User: The target is a DUF6973 domain-containing protein from Corynebacterium, possibly just one domain of it. The binder is an antibody Fv with a heavy chain (HC) and a light chain (LC), numbered sequentially along each chain.

Target sequence: MDCTRAKSAIQEAERISGQRFPGPSGDNIQDADRHCIWQALTTVRSHADLARRIAQAHERDRPGPPRSTHMARTSNRTGRDVVLRHENHGSGAVNECHAAADNGRLVII

Starting design: VH: QVQLVQSGAEVKKPGASVKVSCKAFGYTFPLYVMHWVRQAPGQGLEWVGWIQIQYGATRYAQKFQGRVTMTRDTSISTAYMELSRLRSDDTAVYYCARDIWSPDEYSVSWGQGTMVTVSS VL: DIQMTQSPSSVSASVGDRVTIACQASQYISDNLNWYQQRPGKAPQLLIYKASTLQSGVPSRFSGSGSGTDFTLTINSLQPEDFATYYCQQTNKPPQTFGGGTKLEIK

This is the structural model for those sequences.
Amino acid sequence: MDCTRAKSAIQEAERISGQRFPGPSGDNIQDADRHCIWQALTTVRSHADLARRIAQAHERDRPGPPRSTHMARTSNRTGRDVVLRHENHGSGAVNECHAAADNGRLVII
Amino acid sequence: QVQLVQSGAEVKKPGASVKVSCKAFGYTFPLYVMHWVRQAPGQGLEWVGWIQIQYGATRYAQKFQGRVTMTRDTSISTAYMELSRLRSDDTAVYYCARDIWSPDEYSVSWGQGTMVTVSS
Amino acid sequence: DIQMTQSPSSVSASVGDRVTIACQASQYISDNLNWYQQRPGKAPQLLIYKASTLQSGVPSRFSGSGSGTDFTLTINSLQPEDFATYYCQQTNKPPQTFGGGTKLEIK
């Protein structure tokens, strides 16, 4: 049940970030925004601890270079944190992720 | 305590370039974004761009795209902004500004400003 | 680009007065708005962030309100040190545009 909601959140995050930051993904602003939104939506629909555990599992299953892992972790943490600050506001959290991406607060390699 | 110390005033001719430095003290320099903002005499504030210090990603306001380059040297905790093909309307005070963004805190620290005068 | 329209451009007031400064964004910026005070010859100083949160060390006579597109800075019981220029800044997306400024002058 919770894994299905996380999968749906991934697909929605891809759609939203691709619309906002067009072009191919790959350790860029779109990718950072997508991770932030994914984690924000999962937190809104479930809770922050689940979102964190799912992200950690994905890192274990798909290890990457240290810089890419740092980027993903920073974006994921930001996504969870914007929801906790704004008490589960889904559309507000998407806007905060876009603002974080646009203003260099998400790590981009 | 956070402090940003900028290089001294510059007088340039049109067509030249200028490189302003901003040395950071009192925080972990690579963790934060450095913004550059300018203010023409008697005018308001204008955002030039930012550099994400850790990996060097940049974003510039469109009007400066192609003329501005932002860099850094983490070994001396210093950010740089270089503006080329200077015009008289580039005469301004140039500020560096570091923002801290976290769930519990937001603050902005500004350098003292660097006057760049472009005159024939 | 997001245009920030600030009004009035100047205001004359006396010590003890209440002053209200308005800032309007050309598009939705949520609460991603800062207010700065700038004294002559000095760098701007942050007063308020996220539309309404007072920066540490800023006197409580300053307050901010608004969200979306319409924002207000209020200064209650003006003090002599409050005569300066005030700027709003949207931090929603680049370029992080500023309002044109409001010069607060002693009457």

What site does the antibody face?

Model: It faces several helical stretches and the target's C-terminal loop. Every structure and binding outcome here comes from computation, not experiment.

In the starting model, HC W50 and HC Q52 hydrogen-bond to the target's backbone between D102 and I108. Salt bridges join HC R59 to target D102, HC D99 to target R105, and LC K50 to target E96. Each variant is compared with the reference, the best design so far.

User: What happens with HC Y55→F and LC N92→L?

Model: The pair is predicted to weaken binding, so the starting design remains the reference. HC Y55 rests against target R67 and V107, and LC N92 hydrogen-bonds to target N95. Both replacements remove polar groups, but the variant cannot be placed reliably on the target, leaving the cause uncertain.

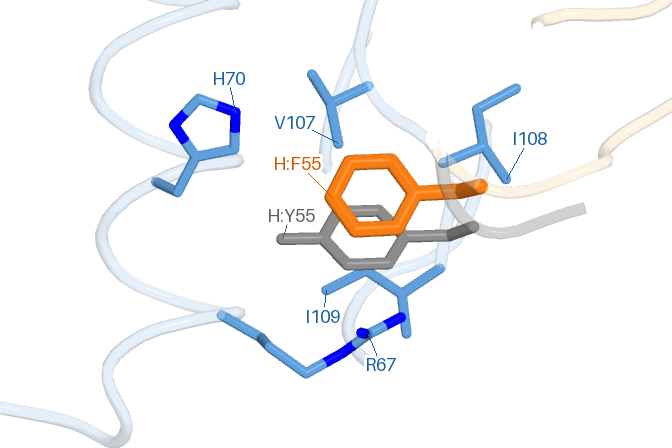
HC Y55→F is shown with target R67, H70 and V107, with the old side chain gray, the new one orange and target residues blue. The close-ups each come from a single predicted structure, whose polar contacts are dashed; the text counts only contacts that most of the models share.

User: How about HC D99→G with LC N92→D and LC K93→V?

Model: Predicted binding weakens greatly, and none is kept. Glycine cannot make HC D99's salt bridge to target R105. LC N92 starts out hydrogen-bonded to target N95, while LC K93 touches target D102 near the like-charged R20. Making this stretch more negative beside an acidic target residue might hurt, but there is no dependable model of the new contacts, and the replacements cannot be separated.

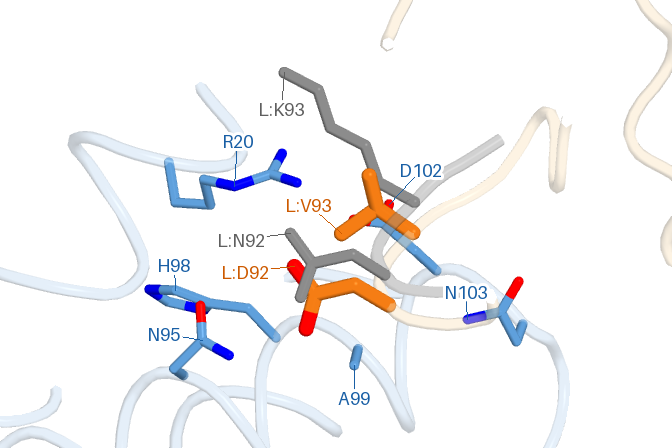
LC N92→D and LC K93→V are overlaid on the reference pose, with target R20, N95 and D102.

User: What does LC T91→E do alone?

Model: It is predicted to strengthen binding, and this variant becomes the reference. The backbone hydrogen bond to target N103 persists, and glutamate adds a salt bridge to target R105. That charge pairing plausibly outweighs the contacts HC W101 loses with target V82 and R85.

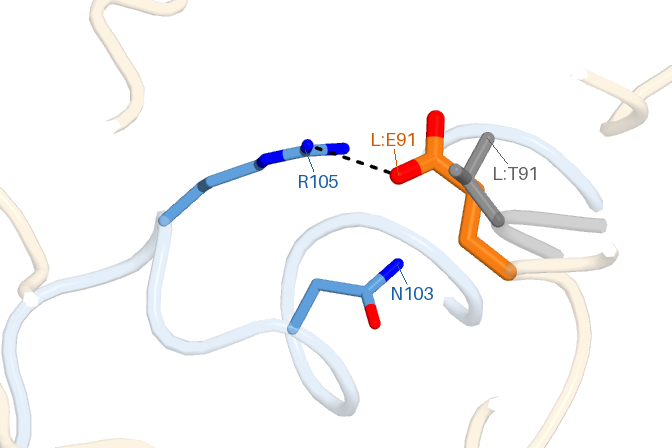
LC T91→E is shown with target N103 and R105.

User: And LC N32→F together with LC N92→Y?

Model: Modelled binding strengthens, so both carry forward. LC N32 only grazes target N95 and A99, whereas phenylalanine settles against N95, E96 and A99. LC position 92 makes only glancing contact before and after. A broad ring covering the target helix at LC position 32 is a likely explanation, though this variant does not isolate it.

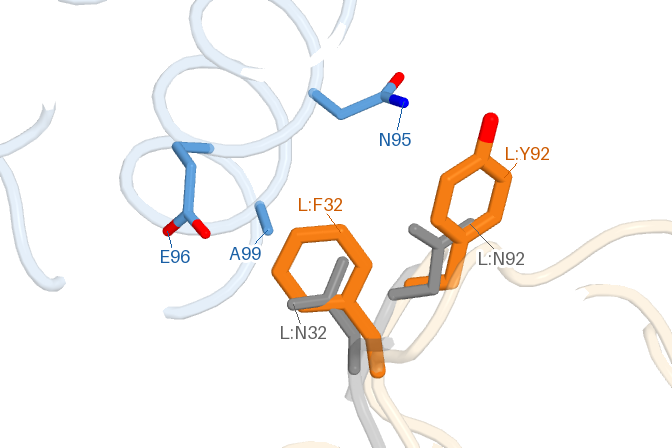
LC N32→F and LC N92→Y appear with target N95, E96 and A99.

User: What comes of HC L31→D, HC V33→T and LC F32→Y?

Model: Together they are predicted to weaken binding, and the reference stands. HC position 31 loses its contact with target R105. HC position 33 trades packing against target G104 for a hydrogen bond to its backbone. LC Y32 keeps the ring's contacts and adds a hydrogen bond to the backbone of target E96. New hydrogen bonds may fail to repay the cost of taking polar groups out of water, but no single replacement can be blamed.

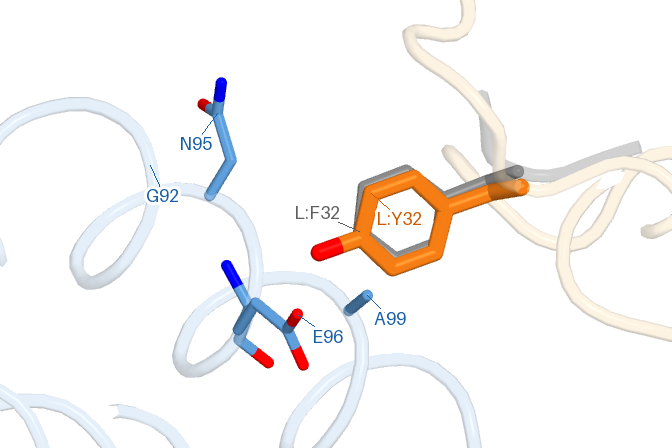
LC F32→Y is shown with target G92, N95, E96 and A99.

User: What about HC W101→L, LC S30→K and LC K93→R?

Model: Weaker binding is predicted, so these are dropped. HC W101 lies against target T78 and R105, while leucine reaches only R105. LC K30 meets target N95 more fully than serine does, and LC R93 presses against target R20, bringing positive charges together. Either the smaller side chain at HC position 101 or that repulsion could contribute.

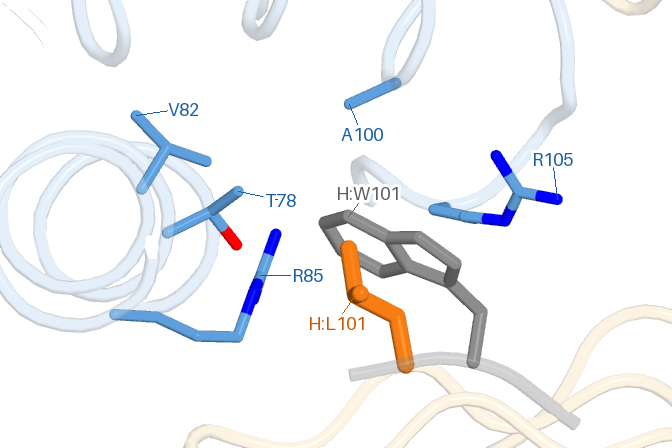
HC W101→L appears with target T78, V82, R85, A100 and R105.

User: How do HC I100→L and LC P94→A fare?

Model: Predicted binding is about the same, and the reference stays. Neither residue at HC position 100 touches the target consistently. LC P94 rests on target D102, whereas alanine makes a backbone hydrogen bond to it, presumably through the amide hydrogen that proline lacks. LC Y92 also gains a backbone hydrogen bond to target R20, without any clear net benefit.

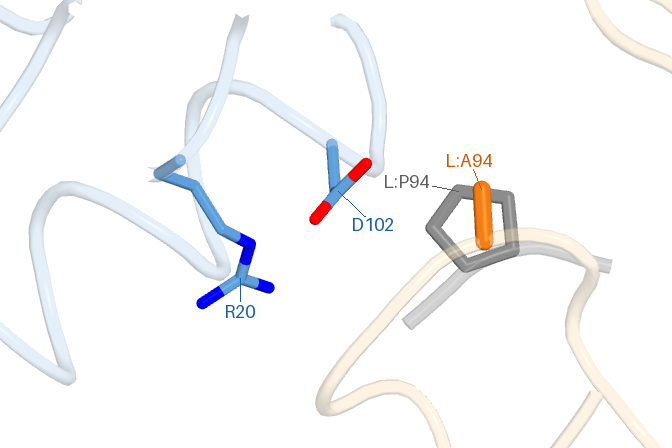
LC P94→A is shown with target R20 and D102.

User: What is the effect of HC D104→S?

Model: It leaves computed binding essentially unchanged and is not adopted. A salt bridge to target R85 gives way to simple packing, while HC Y55 gains contact with target I108. The bridge appears dispensable, or its loss is offset.

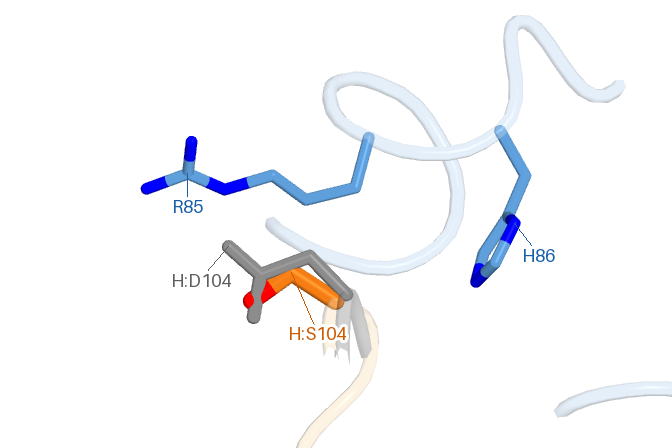
HC D104→S appears with target R85 and H86.

User: And LC E91→Y?

Model: This replacement is predicted to weaken binding, so glutamate stays. Tyrosine keeps the backbone hydrogen bond to target N103 and leans against that residue, but the salt bridge to target R105 disappears, as does HC Y106's packing against R105. An uncharged ring seems a poor substitute for an acid here.

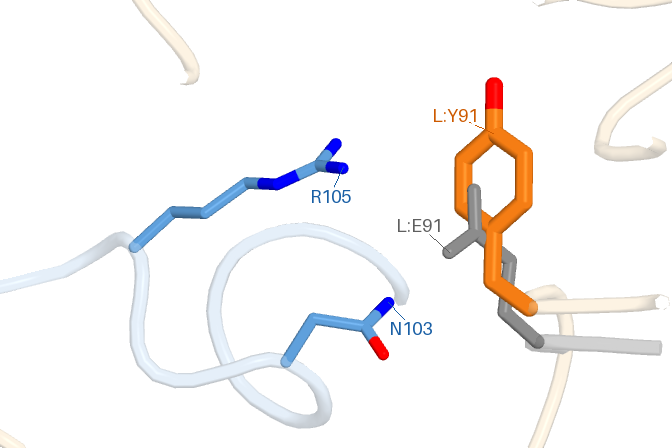
LC E91→Y is shown with target N103 and R105.

User: What follows from HC P30→T, HC L31→E and LC E91→D?

Model: Little changes in predicted binding, and the reference holds. HC position 30 has no lasting target contact either way, and HC position 31 loses its contact with target R105. LC D91 preserves both the backbone hydrogen bond to target N103 and the salt bridge to R105, suggesting that a shorter acid can serve.

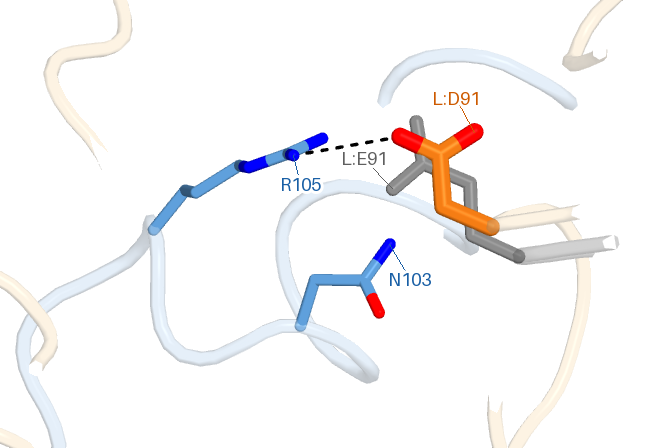
LC E91→D appears with target N103 and R105.

User: How about HC L31→D, HC Q54→M and HC V108→I?

Model: The combination is predicted to strengthen binding and becomes the reference. HC M54 lies against target H70, as glutamine does, and HC position 108 has no stable target contact before or after. HC D31 gives up leucine's contact with target R105, and HC Y106 loses its packing and hydrogen bond there too. These contacts do not explain the gain. HC L31→D also appears in an earlier variant with weaker predicted binding, so its own effect is unresolved.

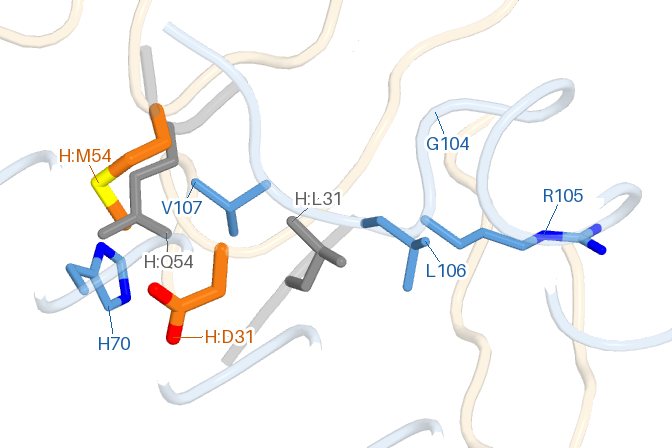
HC Q54→M and HC L31→D are shown with target H70 and G104 through V107.

User: What do HC Y32→S and LC P94→A do?

Model: Binding is expected to strengthen, and both enter the reference. HC position 32 makes no consistent target contact in either form. LC A94 retains packing against target D102 and adds a backbone hydrogen bond to it. Nearby, LC Y92 gains a backbone hydrogen bond to target R20 and a hydrogen bond to target N95, while LC K93 settles against R20. The LC loop may fit better without proline, but the same replacement brings no clear gain alongside HC I100→L, so HC S32 or the changed background may matter.

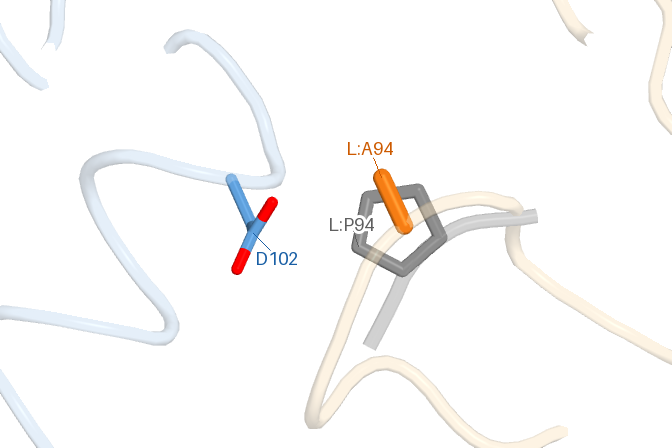
LC P94→A appears with target D102.

User: What happens with HC W101→Q?

Model: Modelled binding weakens, and tryptophan is retained. Its ring spans target T78, A100 and R105, whereas glutamine touches only R105. HC P103 also loses contact with target V82, and LC A94 loses its backbone hydrogen bond to target D102. Together with the earlier leucine variant, this suggests that the patch suits a large aromatic surface.

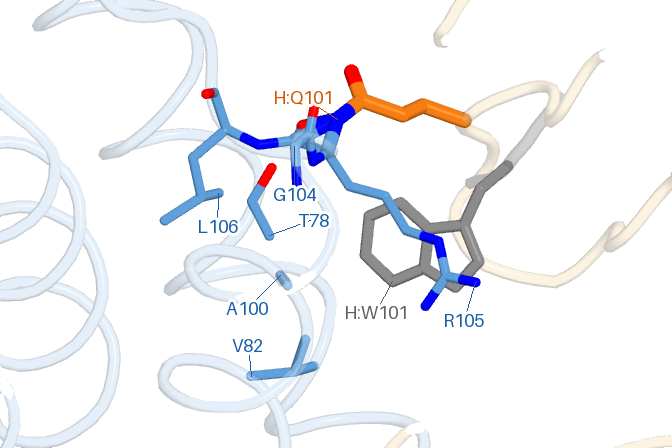
HC W101→Q is shown with target T78, V82, A100 and R105.

User: And LC E91→N?

Model: It is predicted to weaken binding and is set aside. Asparagine maintains the backbone hydrogen bond to target N103 but cannot form the salt bridge to target R105. HC W101 also loses contact with target T78 and A100, and HC P103 with target V82. Threonine, tyrosine and asparagine all trail glutamate in the predictions, while the aspartate-containing variant keeps pace, which points to negative charge as the useful feature.

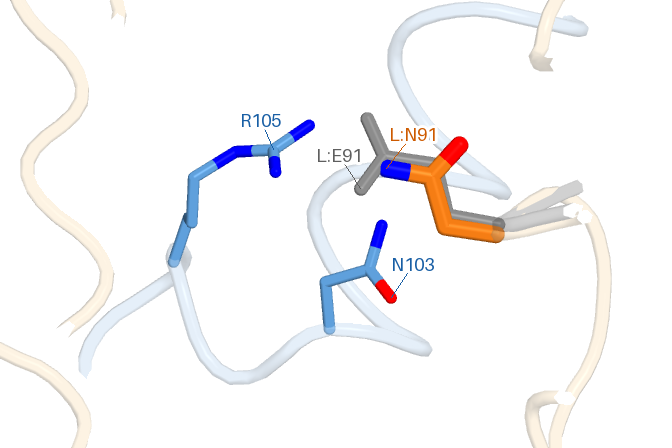
LC E91→N appears with target N103 and R105.

User: How does HC D104→Q fare?

Model: Computed binding stays about level, so the reference is unchanged. Here HC D104 rests against target R85 without a salt bridge, and glutamine merely brushes target D81 and R85. As with serine, the position seems to tolerate losing its charge.

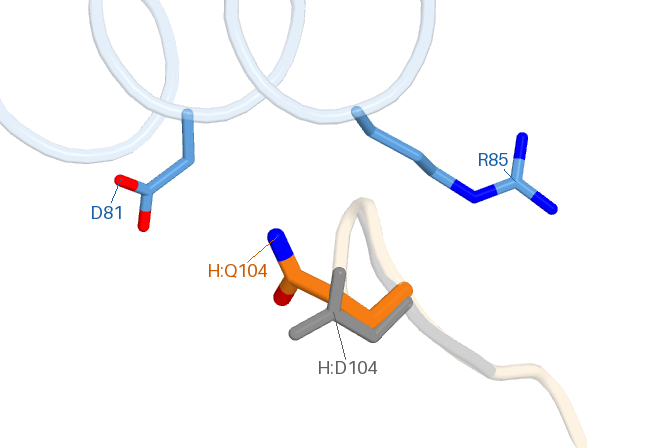
HC D104→Q is shown with target D81 and R85.

User: What about LC Y92→N?

Model: The prediction is for much the same binding, and tyrosine stays. Asparagine keeps the backbone hydrogen bond to target R20 but loses the hydrogen bond and packing with target N95, while HC W50 stops packing against target D102. The tyrosine side chain therefore appears optional in this background, consistent with LC F32 supplying the earlier gain.

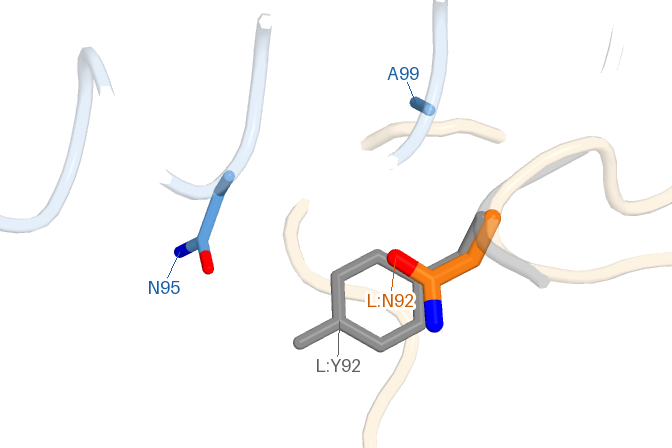
LC Y92→N appears with target N95 and A99.

User: Which design comes out best overall?

Model: The current reference does, with predicted binding far stronger than at the start and a confidently modelled interface. It carries HC L31→D, Y32→S, Q54→M and V108→I, plus LC N32→F, T91→E, N92→Y and P94→A.

Final design: VH: QVQLVQSGAEVKKPGASVKVSCKAFGYTFPDSVMHWVRQAPGQGLEWVGWIQIMYGATRYAQKFQGRVTMTRDTSISTAYMELSRLRSDDTAVYYCARDIWSPDEYSISWGQGTMVTVSS VL: DIQMTQSPSSVSASVGDRVTIACQASQYISDFLNWYQQRPGKAPQLLIYKASTLQSGVPSRFSGSGSGTDFTLTINSLQPEDFATYYCQQEYKAPQTFGGGTKLEIK

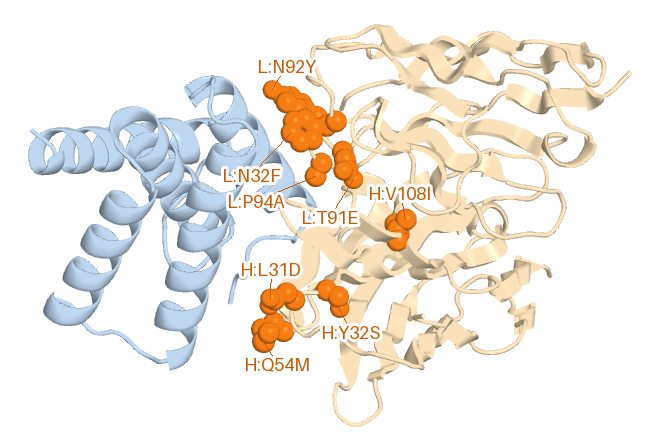
The whole final complex shows the target in pale blue and the binder in pale orange, with side chains that differ from the start as orange spheres.

User: So what does this target want from a binder?

Model: The predictions most clearly favor an acid at LC position 91, joining HC D99 in pairing with target R105, and tryptophan at HC position 101 to cover target T78, A100 and R105. With less certainty, since they arrive alongside other replacements, they favor phenylalanine at LC position 32 against the target helix and alanine at LC position 94 beside target D102.

The modelled interface also rests on HC W50 and Q52 hydrogen-bonding to the target's C-terminal backbone, HC Y55 lying against target R67, H70, V107 and I109, and the positive HC R59 and LC K50 meeting target D102 and E96. None of these is varied alone. HC position 104 accepts serine or glutamine, and LC position 92 accepts tyrosine or asparagine.

The predictions argue against neutralizing LC position 91, shrinking HC W101 or, more tentatively, removing the acid at HC position 99. They also caution against assuming that an added hydrogen bond makes a better design.